# Mutations in a minibinder against an Aha1-like domain protein

The target was Activator of Hsp90 ATPase homologue 1/2-like C-terminal domain-containing protein, from Microbacteriaceae.

Target sequence: MTVSSTITPSADGGLGFLLELDEVYATDPADLWHAITTPERLARFMATYRGDLRLGGRWQALTVDGELYCDGEVTACDAPRTFTTTWQVVGEQPTLLTVTLEPYGAGTRLSLRHEHVTRLDYGPGWHTYLESLAWHLADPGAAKDRERFGRRFAELEPGYAARFAAVGAGPETSEA

Starting binder sequence: KYYDFIDMIKITEEEFIEYYKELMENLEEKAEKAGGEEREKILEQLEGLVEYFKYNYVHHKKRQKLLKEKQ

In silico complex, binder last:
Amino acid sequence: MTVSSTITPSADGGLGFLLELDEVYATDPADLWHAITTPERLARFMATYRGDLRLGGRWQALTVDGELYCDGEVTACDAPRTFTTTWQVVGEQPTLLTVTLEPYGAGTRLSLRHEHVTRLDYGPGWHTYLESLAWHLADPGAAKDRERFGRRFAELEPGYAARFAAVGAGPETSEA
Amino acid sequence: KYYDFIDMIKITEEEFIEYYKELMENLEEKAEKAGGEEREKILEQLEGLVEYFKYNYVHHKKRQKLLKEKQ
């Protein structure tokens, strides 16, 4: 399993960067959709989610100790293929997240597109969440392995930080 | 020290500074070992990282205040 990623200036010329990640999972699109849209499953590989994860729904993601981390609204949804949601971390400008699933051989390819990223930790963050999703699919009854997650996040941090910096733009600068 | 990505918004100002300092030190070390064009590229990356630190430090402080107000 190898997560691939790209970092470029925001496609619409707006604030920050476009972060794209892809991975192929050994399961079908319906199961993968269920994993990424069901709070009980999200809690096993990603975070605690509350609220409504359907079209027009508003949702919240919580820190480990139960504080609001991020909220958003699902603005497009075509289950089990794709959704788009706003994604606004506390104290930040809104961003836009699109996830797309498509059959790929005997498995499913997940493509994640996050626009207007301004924090470097999103790179290792999303990358590690996608690895954690694979761990969940291989052991669906297990709780999130926080030690393994933290170690991978830390291992990926320096490489992603250098990649963001190499794009050559500050968070307020659009590349032409 | 290992952070969960989602908890990065709750780290202290000292921890935030240390996080970026470690990333900068990693690049500085690589630049000391490199020469010529590779060194210049790494120094440009370091300049970019400083700009990200400045931007995100302002937002981190604002976020800390907002989190306190919501408790």
């Amino acid at each position: 399993m190898t997560v691939s990623s790209t970092i470029t200036p925001s496609a619409d010329g707006g604030l920050g960067f476009l972060l794209e990640l892809d991975e192929v999972y050994a399961t079908d699109p319906a199961d993968l959709w269920h994993a990424i849209t069901t709070p009980e499953r999200l809690a096993r590989f990603m975070a605690t989610y509350r609220g409504d994860l359907r079209l027009g729904g508003r949702w919240q993601a919580l820190t480990v100790d139960g504080e609001l981390y991020c909220d958003g609204e699902v603005t497009a949804c075509d289950a089990p293929r794709t959704f788009t949601t706003t994604w606004q971390v506390v104290g930040e400008q809104p961003t836009l997240l699109t996830v797309t699933l498509e059959p790929y051989g005997a498995g499913t390819r997940l493509s994640l597109r996050h626009e207007h990223v301004t924090r470097l930790d999103y790179g290792p963050g999303w990358h590690t969440y996608l690895e954690s999703l694979a761990w969940h699919l291989a052991d669906p009854g297990a709780a999130k392995d926080r030690e393994r997650f933290g170690r991978r996040f830390a291992e990926l941090e320096p490489g992603y930080a250098a990649r963001f910096a190499a794009v050559g733009a500050g968070p307020e600068t659009s590349e032409a | 020290k290992y952070y969960d990505f989602i908890d990065m918004i709750k780290i202290t100002e000292e921890e935030f500074i240390e996080y970026y300092k470690e990333l900068m030190e990693n690049l500085e070390e690589k630049a000391e070992k490199a020469g010529g064009e590779e060194r210049e590229k790494i120094l440009e990356q370091l300049e970019g990282l400083v700009e990200y630190f400045k931007y995100n430090y302002v937002h981190h402080k604002k976020r800390q205040k907002l989190l306190k107000e919501k408790q």

All structures and effects on binding were computed rather than measured.

## Tyrosine 3 to asparagine, isoleucine 9 to phenylalanine, tyrosine 19 to asparagine, leucine 23 to phenylalanine

In the starting binder, Tyr3 grazed target Gly150 and Phe153, Ile9 rested on target Tyr69, Tyr19 hydrogen-bonded to target Glu157, and Leu23 met target Ala161. Together, these mutations likely made the binder much looser. The variant could not be placed reliably on the target, leaving the cause unclear, and the starting sequence remained the working design.

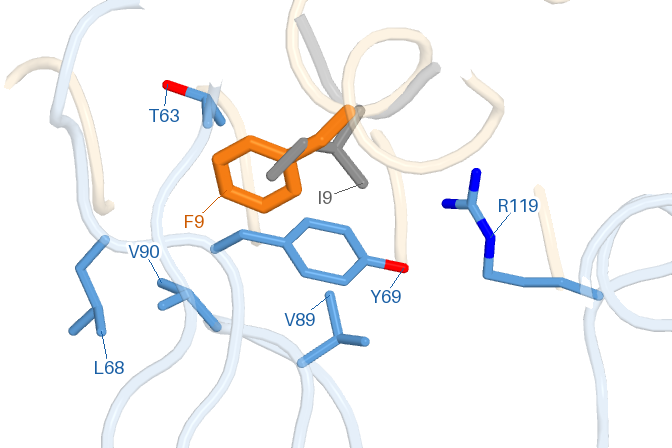
Isoleucine 9 to phenylalanine near target Tyr69 and Val90, with the old side chain gray, the new one orange and target residues blue. Here and below, any dashes link polar atoms that lie close in one sampled model; only those that persist from model to model count as bonds in the text.

## Tyrosine 3 to valine, tyrosine 19 to phenylalanine, glutamine 45 to phenylalanine, leucine 66 to isoleucine

Besides Tyr3 and Tyr19, this variant replaced binder Gln45, which lay against target Ala166, and Leu66, which brushed target Val90. Predicted affinity declined sharply, and no dependable complex emerged. Phenylalanine lacks the hydroxyl that Tyr19 offered target Glu157, one possible cause among several.

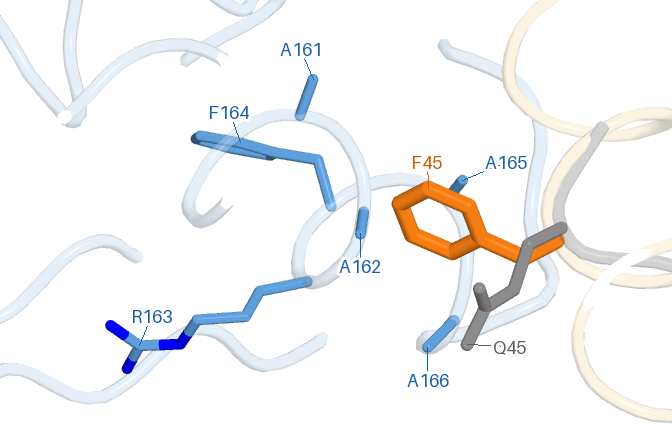
Glutamine 45 to phenylalanine, overlaid on the earlier pose near target Ala165 and Ala166.

## Isoleucine 9 to phenylalanine, tyrosine 20 to phenylalanine

Binder Ile9 and Tyr20 contacted target Tyr69 and Leu120, respectively. Under these mutations, modelled binding was worse, and the binder's position became uncertain. Both variants carrying Phe9 lost ground, suggesting that the ring fitted poorly, although it was never tested alone.

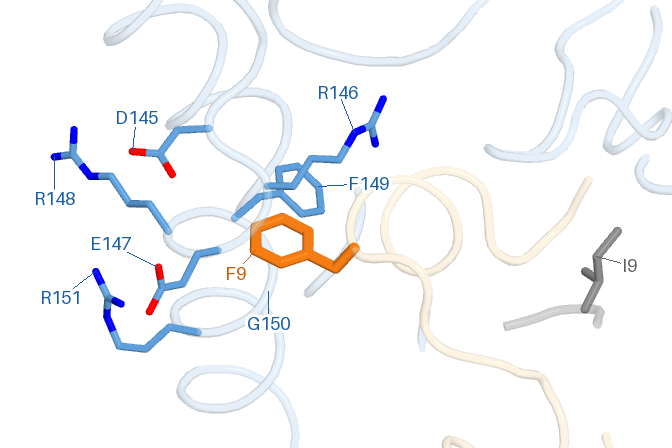
Isoleucine 9 to phenylalanine, overlaid on the earlier pose, with target Asp145 through Arg151 drawn.

## Aspartate 4 to methionine, glycine 48 to leucine, tyrosine 52 to methionine, asparagine 56 to glutamine

Binder Asp4 formed salt bridges with target Lys144 and Arg146, while Gly48 had no lasting partner. Binder Tyr52 lay against target Phe17, Leu120 and Pro171, and Asn56 hydrogen-bonded to the backbone of target Thr118. The net prediction was much poorer binding, with no well-defined arrangement. Methionine cannot form salt bridges, which may account for part of the loss.

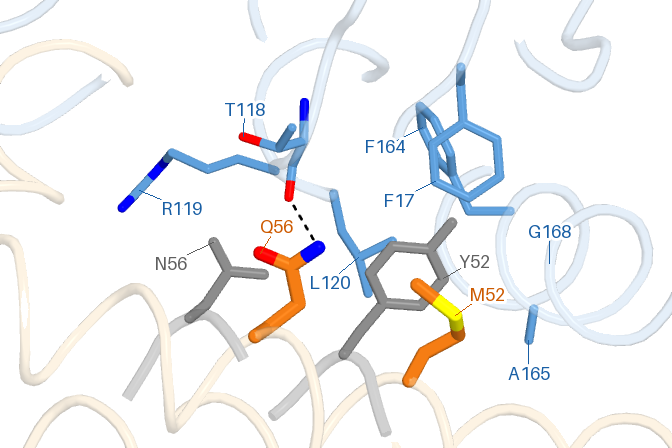
Tyrosine 52 to methionine and asparagine 56 to glutamine, with target Phe17, Thr118 and Leu120.

## Histidine 59 to phenylalanine, leucine 66 to lysine

Binder His59 and Leu66, in the third helix, only skimmed target Gly91 and Val90, respectively. Their replacement likely made the binder much tighter, and this variant became the working design.

Phe59 packed against target Thr118 and Arg119, whereas Lys66 scarcely reached target Gly91. A phenyl ring can cover the nonpolar portions of threonine and arginine, a plausible benefit, but neither mutation was isolated. The whole binder also shifted: its Tyr20 left target Leu120 to hydrogen-bond with Glu157, its Leu27 reached target Pro158, and its first helix shed some packing.

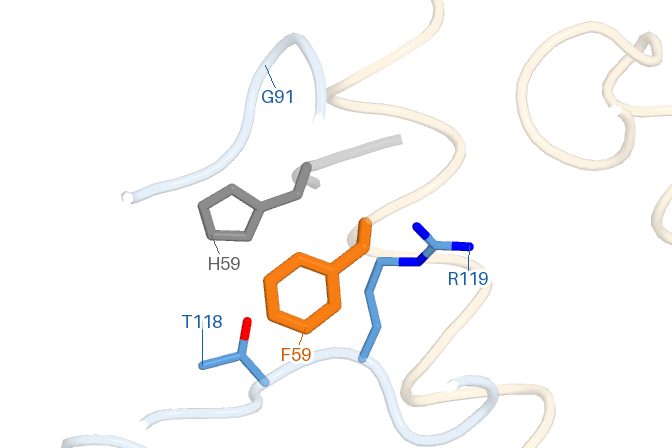
Histidine 59 to phenylalanine, with target Gly91, Thr118 and Arg119.

## Asparagine 56 to leucine, arginine 63 to phenylalanine

After that shift, binder Asn56 made only glancing contact with target Leu120 and Asp121. Binder Arg63 formed a salt bridge with target Glu92 but sat near the target's positively charged Arg119. For this variant, predicted affinity improved, and both mutations were carried forward.

Leu56 settled against target Asp121, Phe63 against target Val90, and Phe59 gained contact with target Glu92. Closer packing and relief of charge repulsion probably outweighed the lost salt bridge.

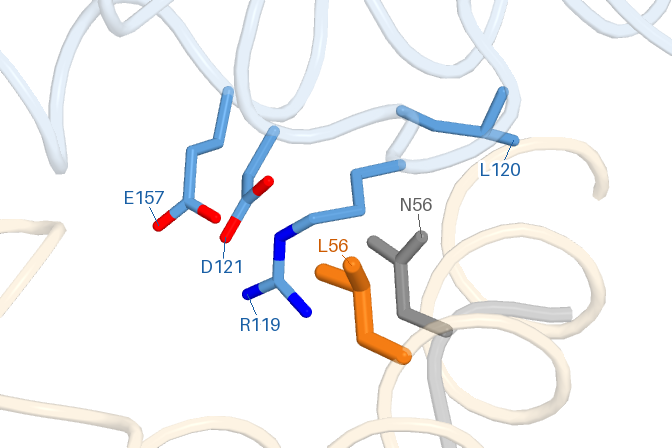
Asparagine 56 to leucine, with target Arg119, Leu120 and Asp121.

## Phenylalanine 5 to methionine, aspartate 7 to leucine, lysine 10 to tyrosine, leucine 23 to histidine

Binder Phe5 sat among target Asp121, Tyr122, Gly125, Tyr129 and Phe153. Binder Asp7 hydrogen-bonded to the backbone of target Val64, Lys10 paired with target Asp65, and Leu23 touched target Ala154 and Glu157. Under these mutations, computed binding was far worse. No trustworthy placement was found, perhaps because a hydrogen bond, a salt bridge and aromatic packing were removed at once.

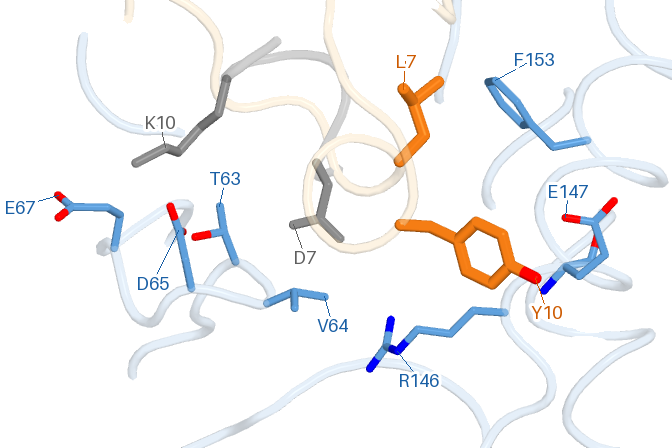
Lysine 10 to tyrosine and aspartate 7 to leucine, overlaid on the earlier pose, with target Val64 and Asp65.

## Glycine 48 to alanine, phenylalanine 63 to tyrosine

Binder Gly48 hardly reached target Ala161, Ala162 and Ala165, while Phe63 rested on target Val90. On balance, predicted binding was essentially unaffected, and the working design was retained. Ala48 contacted target Ala161 and Ala162, Tyr63 stayed on target Val90, and binder Leu49 traded target Ala161 for Pro158. The added methyl and hydroxyl appeared to be tolerated without net benefit.

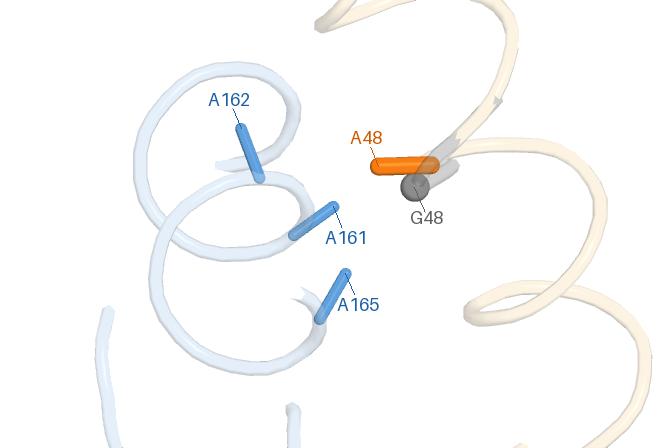
Glycine 48 to alanine, with target Ala161, Ala162 and Ala165.

## Glutamate 47 to alanine, glycine 48 to alanine

Binder Glu47 had no persistent contact, and Gly48 lay at the edge of the same target alanines. These mutations likely made the binder neither tighter nor looser, and were not kept. Ala47 found no partner, Ala48 packed as before, and binder Tyr55 gained a hydrogen bond to the backbone of target Thr118. Additional contacts evidently did not guarantee a better prediction.

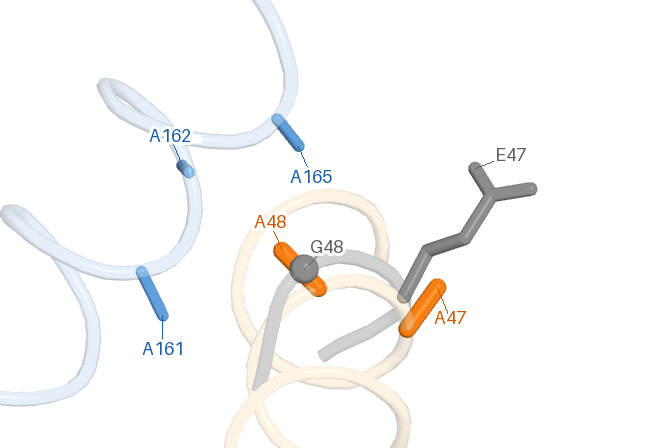
Glycine 48 to alanine and glutamate 47 to alanine, with target Ala161, Ala162 and Ala165.

## Tyrosine 3 to methionine, tyrosine 20 to histidine

Binder Tyr3 lightly touched target Gly150 and Phe153, and Tyr20 hydrogen-bonded to target Glu157. For this variant, expected affinity declined. Met3 remained peripheral and His20 made no stable contact, although histidine can donate a hydrogen bond; it may have been too short. Binder Asp4 also exchanged its salt bridge with target Arg146 for a hydrogen bond to target Tyr129, so the loss could have arisen in either region.

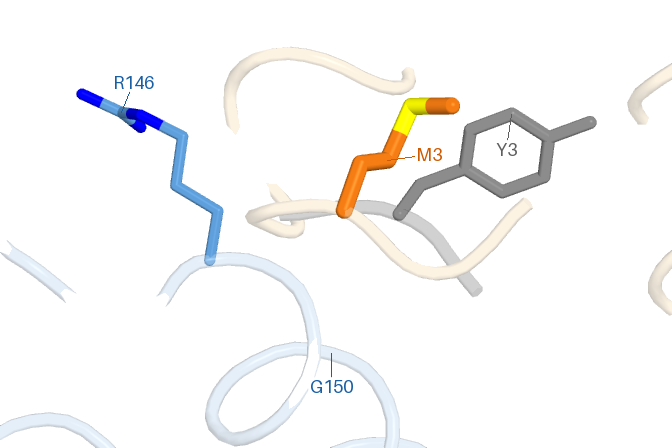
Tyrosine 3 to methionine, with target Arg146 and Gly150.

## Phenylalanine 5 to lysine, leucine 56 to arginine

Binder Phe5 occupied the aromatic patch around target Tyr129 and Phe153, and Leu56 lay against target Asp121. With both mutated, predicted binding was far worse, and the complex was ill-defined. Burying lysine in a largely nonpolar site could be costly, as could placing arginine near target Arg119.

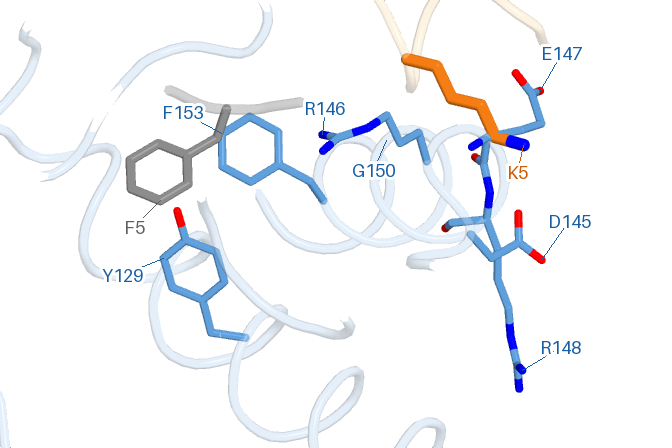
Phenylalanine 5 to lysine, overlaid on the earlier pose, with target Tyr129, Arg146 and Phe153.

## Tyrosine 2 to threonine, aspartate 7 to asparagine

Binder Tyr2 covered target Gly150, Arg151 and Ala154, while Asp7 bonded to the backbone of target Val64. The overall prediction was little change in binding, and the working design stood. Thr2 touched only target Gly150, and Asn7 preserved the hydrogen bond. Neither the ring at position 2 nor the charge at position 7 seemed essential.

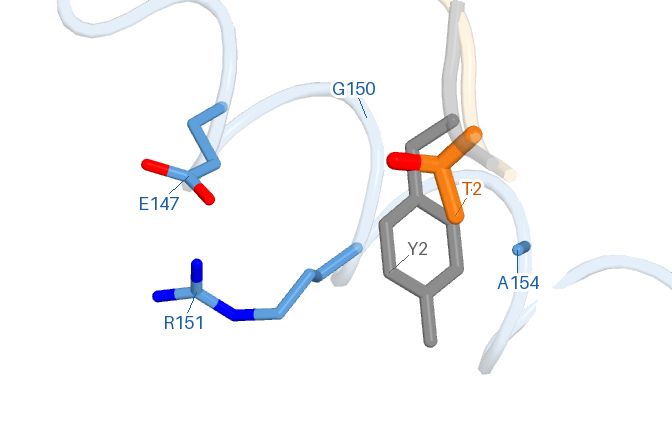
Tyrosine 2 to threonine, with target Gly150, Arg151 and Ala154.

## Tyrosine 3 to threonine, aspartate 7 to leucine

Binder Tyr3 bordered target Gly150 and Phe153, and Asp7 engaged target Val64. These mutations likely made the binder much looser, and no reliable geometry was obtained. Leucine had now accompanied two large losses while asparagine was tolerated, suggesting a preference for a small polar residue at position 7. However, every variant that replaced Tyr3 also fared worse, which its marginal contacts did not explain.

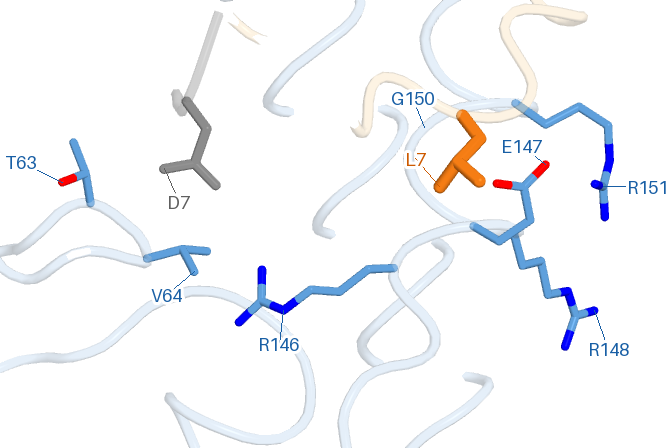
Aspartate 7 to leucine, overlaid on the earlier pose, with target Thr63 and Val64.

## Tyrosine 2 to phenylalanine, aspartate 4 to glutamate, lysine 10 to glutamate, tyrosine 55 to lysine

Binder Tyr2 lay over target Gly150, Arg151 and Ala154, and Tyr55 against target Leu120. Binder Asp4 paired with target Lys144 and Arg146, and Lys10 with target Asp65. Computed affinity declined steeply, leaving no credible contacts to inspect. The charge reversal at position 10, beside target Asp65 and Glu67, was a plausible contributor.

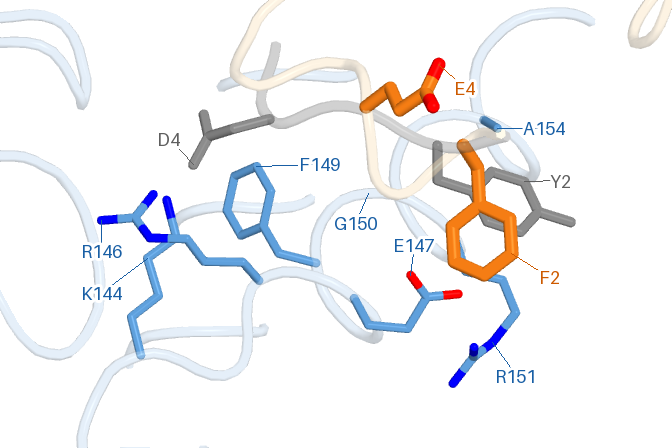
Aspartate 4 to glutamate and tyrosine 2 to phenylalanine, overlaid on the earlier pose, with target Lys144, Arg146 and Arg151.

## Phenylalanine 5 to proline, isoleucine 9 to glutamine, tyrosine 55 to asparagine, phenylalanine 63 to tyrosine

Binder Phe5 sat in the target's aromatic patch, while Ile9, Tyr55 and Phe63 contacted target Tyr69, Leu120 and Val90, respectively. Under these mutations, predicted binding was better, and the variant became the working design.

Pro5 packed against target Phe149 and Phe153, and Gln9 against target Arg119. Asn55 hydrogen-bonded to the backbone of target Thr118 and Leu120, and Tyr63 spanned target Tyr69, Val89 and Val90. Binder Asp7 lost its bond to target Val64, so that bond was dispensable here.

Proline often suits the start of a helix and offers a nonpolar surface, while a short amide pairs readily with exposed backbone. Either may have helped, but no mutation could be credited alone, and Tyr63 had earlier appeared in a neutral variant.

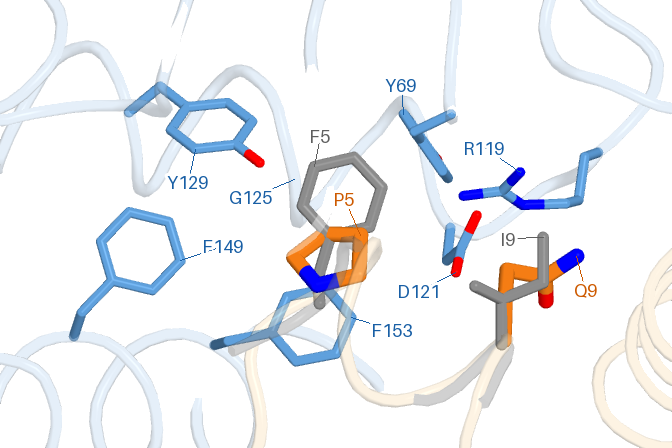
Phenylalanine 5 to proline and isoleucine 9 to glutamine, with target Tyr69, Arg119, Phe149 and Phe153.

## What the predictions favored

The best design carried Pro5, Gln9, Asn55, Leu56, Phe59, Tyr63 and Lys66. Its interface was modelled with confidence, and it was predicted to bind far better than the starting binder.

Final sequence: KYYDPIDMQKITEEEFIEYYKELMENLEEKAEKAGGEEREKILEQLEGLVEYFKNLYVFHKKYQKKLKEKQ

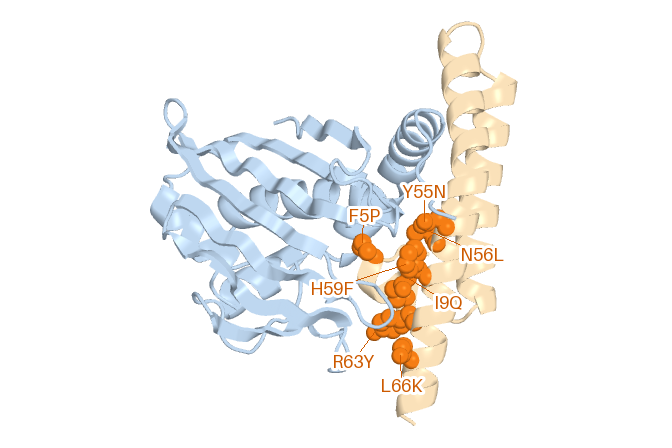
The final complex, with the target pale blue, the binder pale orange and side chains that differ from the start as orange spheres.

The predictions favored a third helix with nonpolar or aromatic side chains at binder positions 56, 59 and 63, covering target Val89 to Glu92 and Thr118 to Asp121. In the best design, an amide at position 55 bonded to the adjoining target backbone, and a compact nonpolar residue at position 5 met target Phe149 and Phe153.

Elsewhere, they favored keeping binder Tyr19, Tyr20 and Tyr52 as hydrogen-bond donors to target Glu157, Asp4 opposite target Lys144, and Lys10 opposite target Asp65. Binder positions 2, 47 and 48 tolerated small residues without gain.

Because mutations always came in groups, the features to avoid remained inferences. The predictions weighed against positive charge at binder positions 5 and 56, leucine at 7, phenylalanine at 9, negative charge at 10, and replacement of Tyr3 or the tyrosines surrounding target Glu157.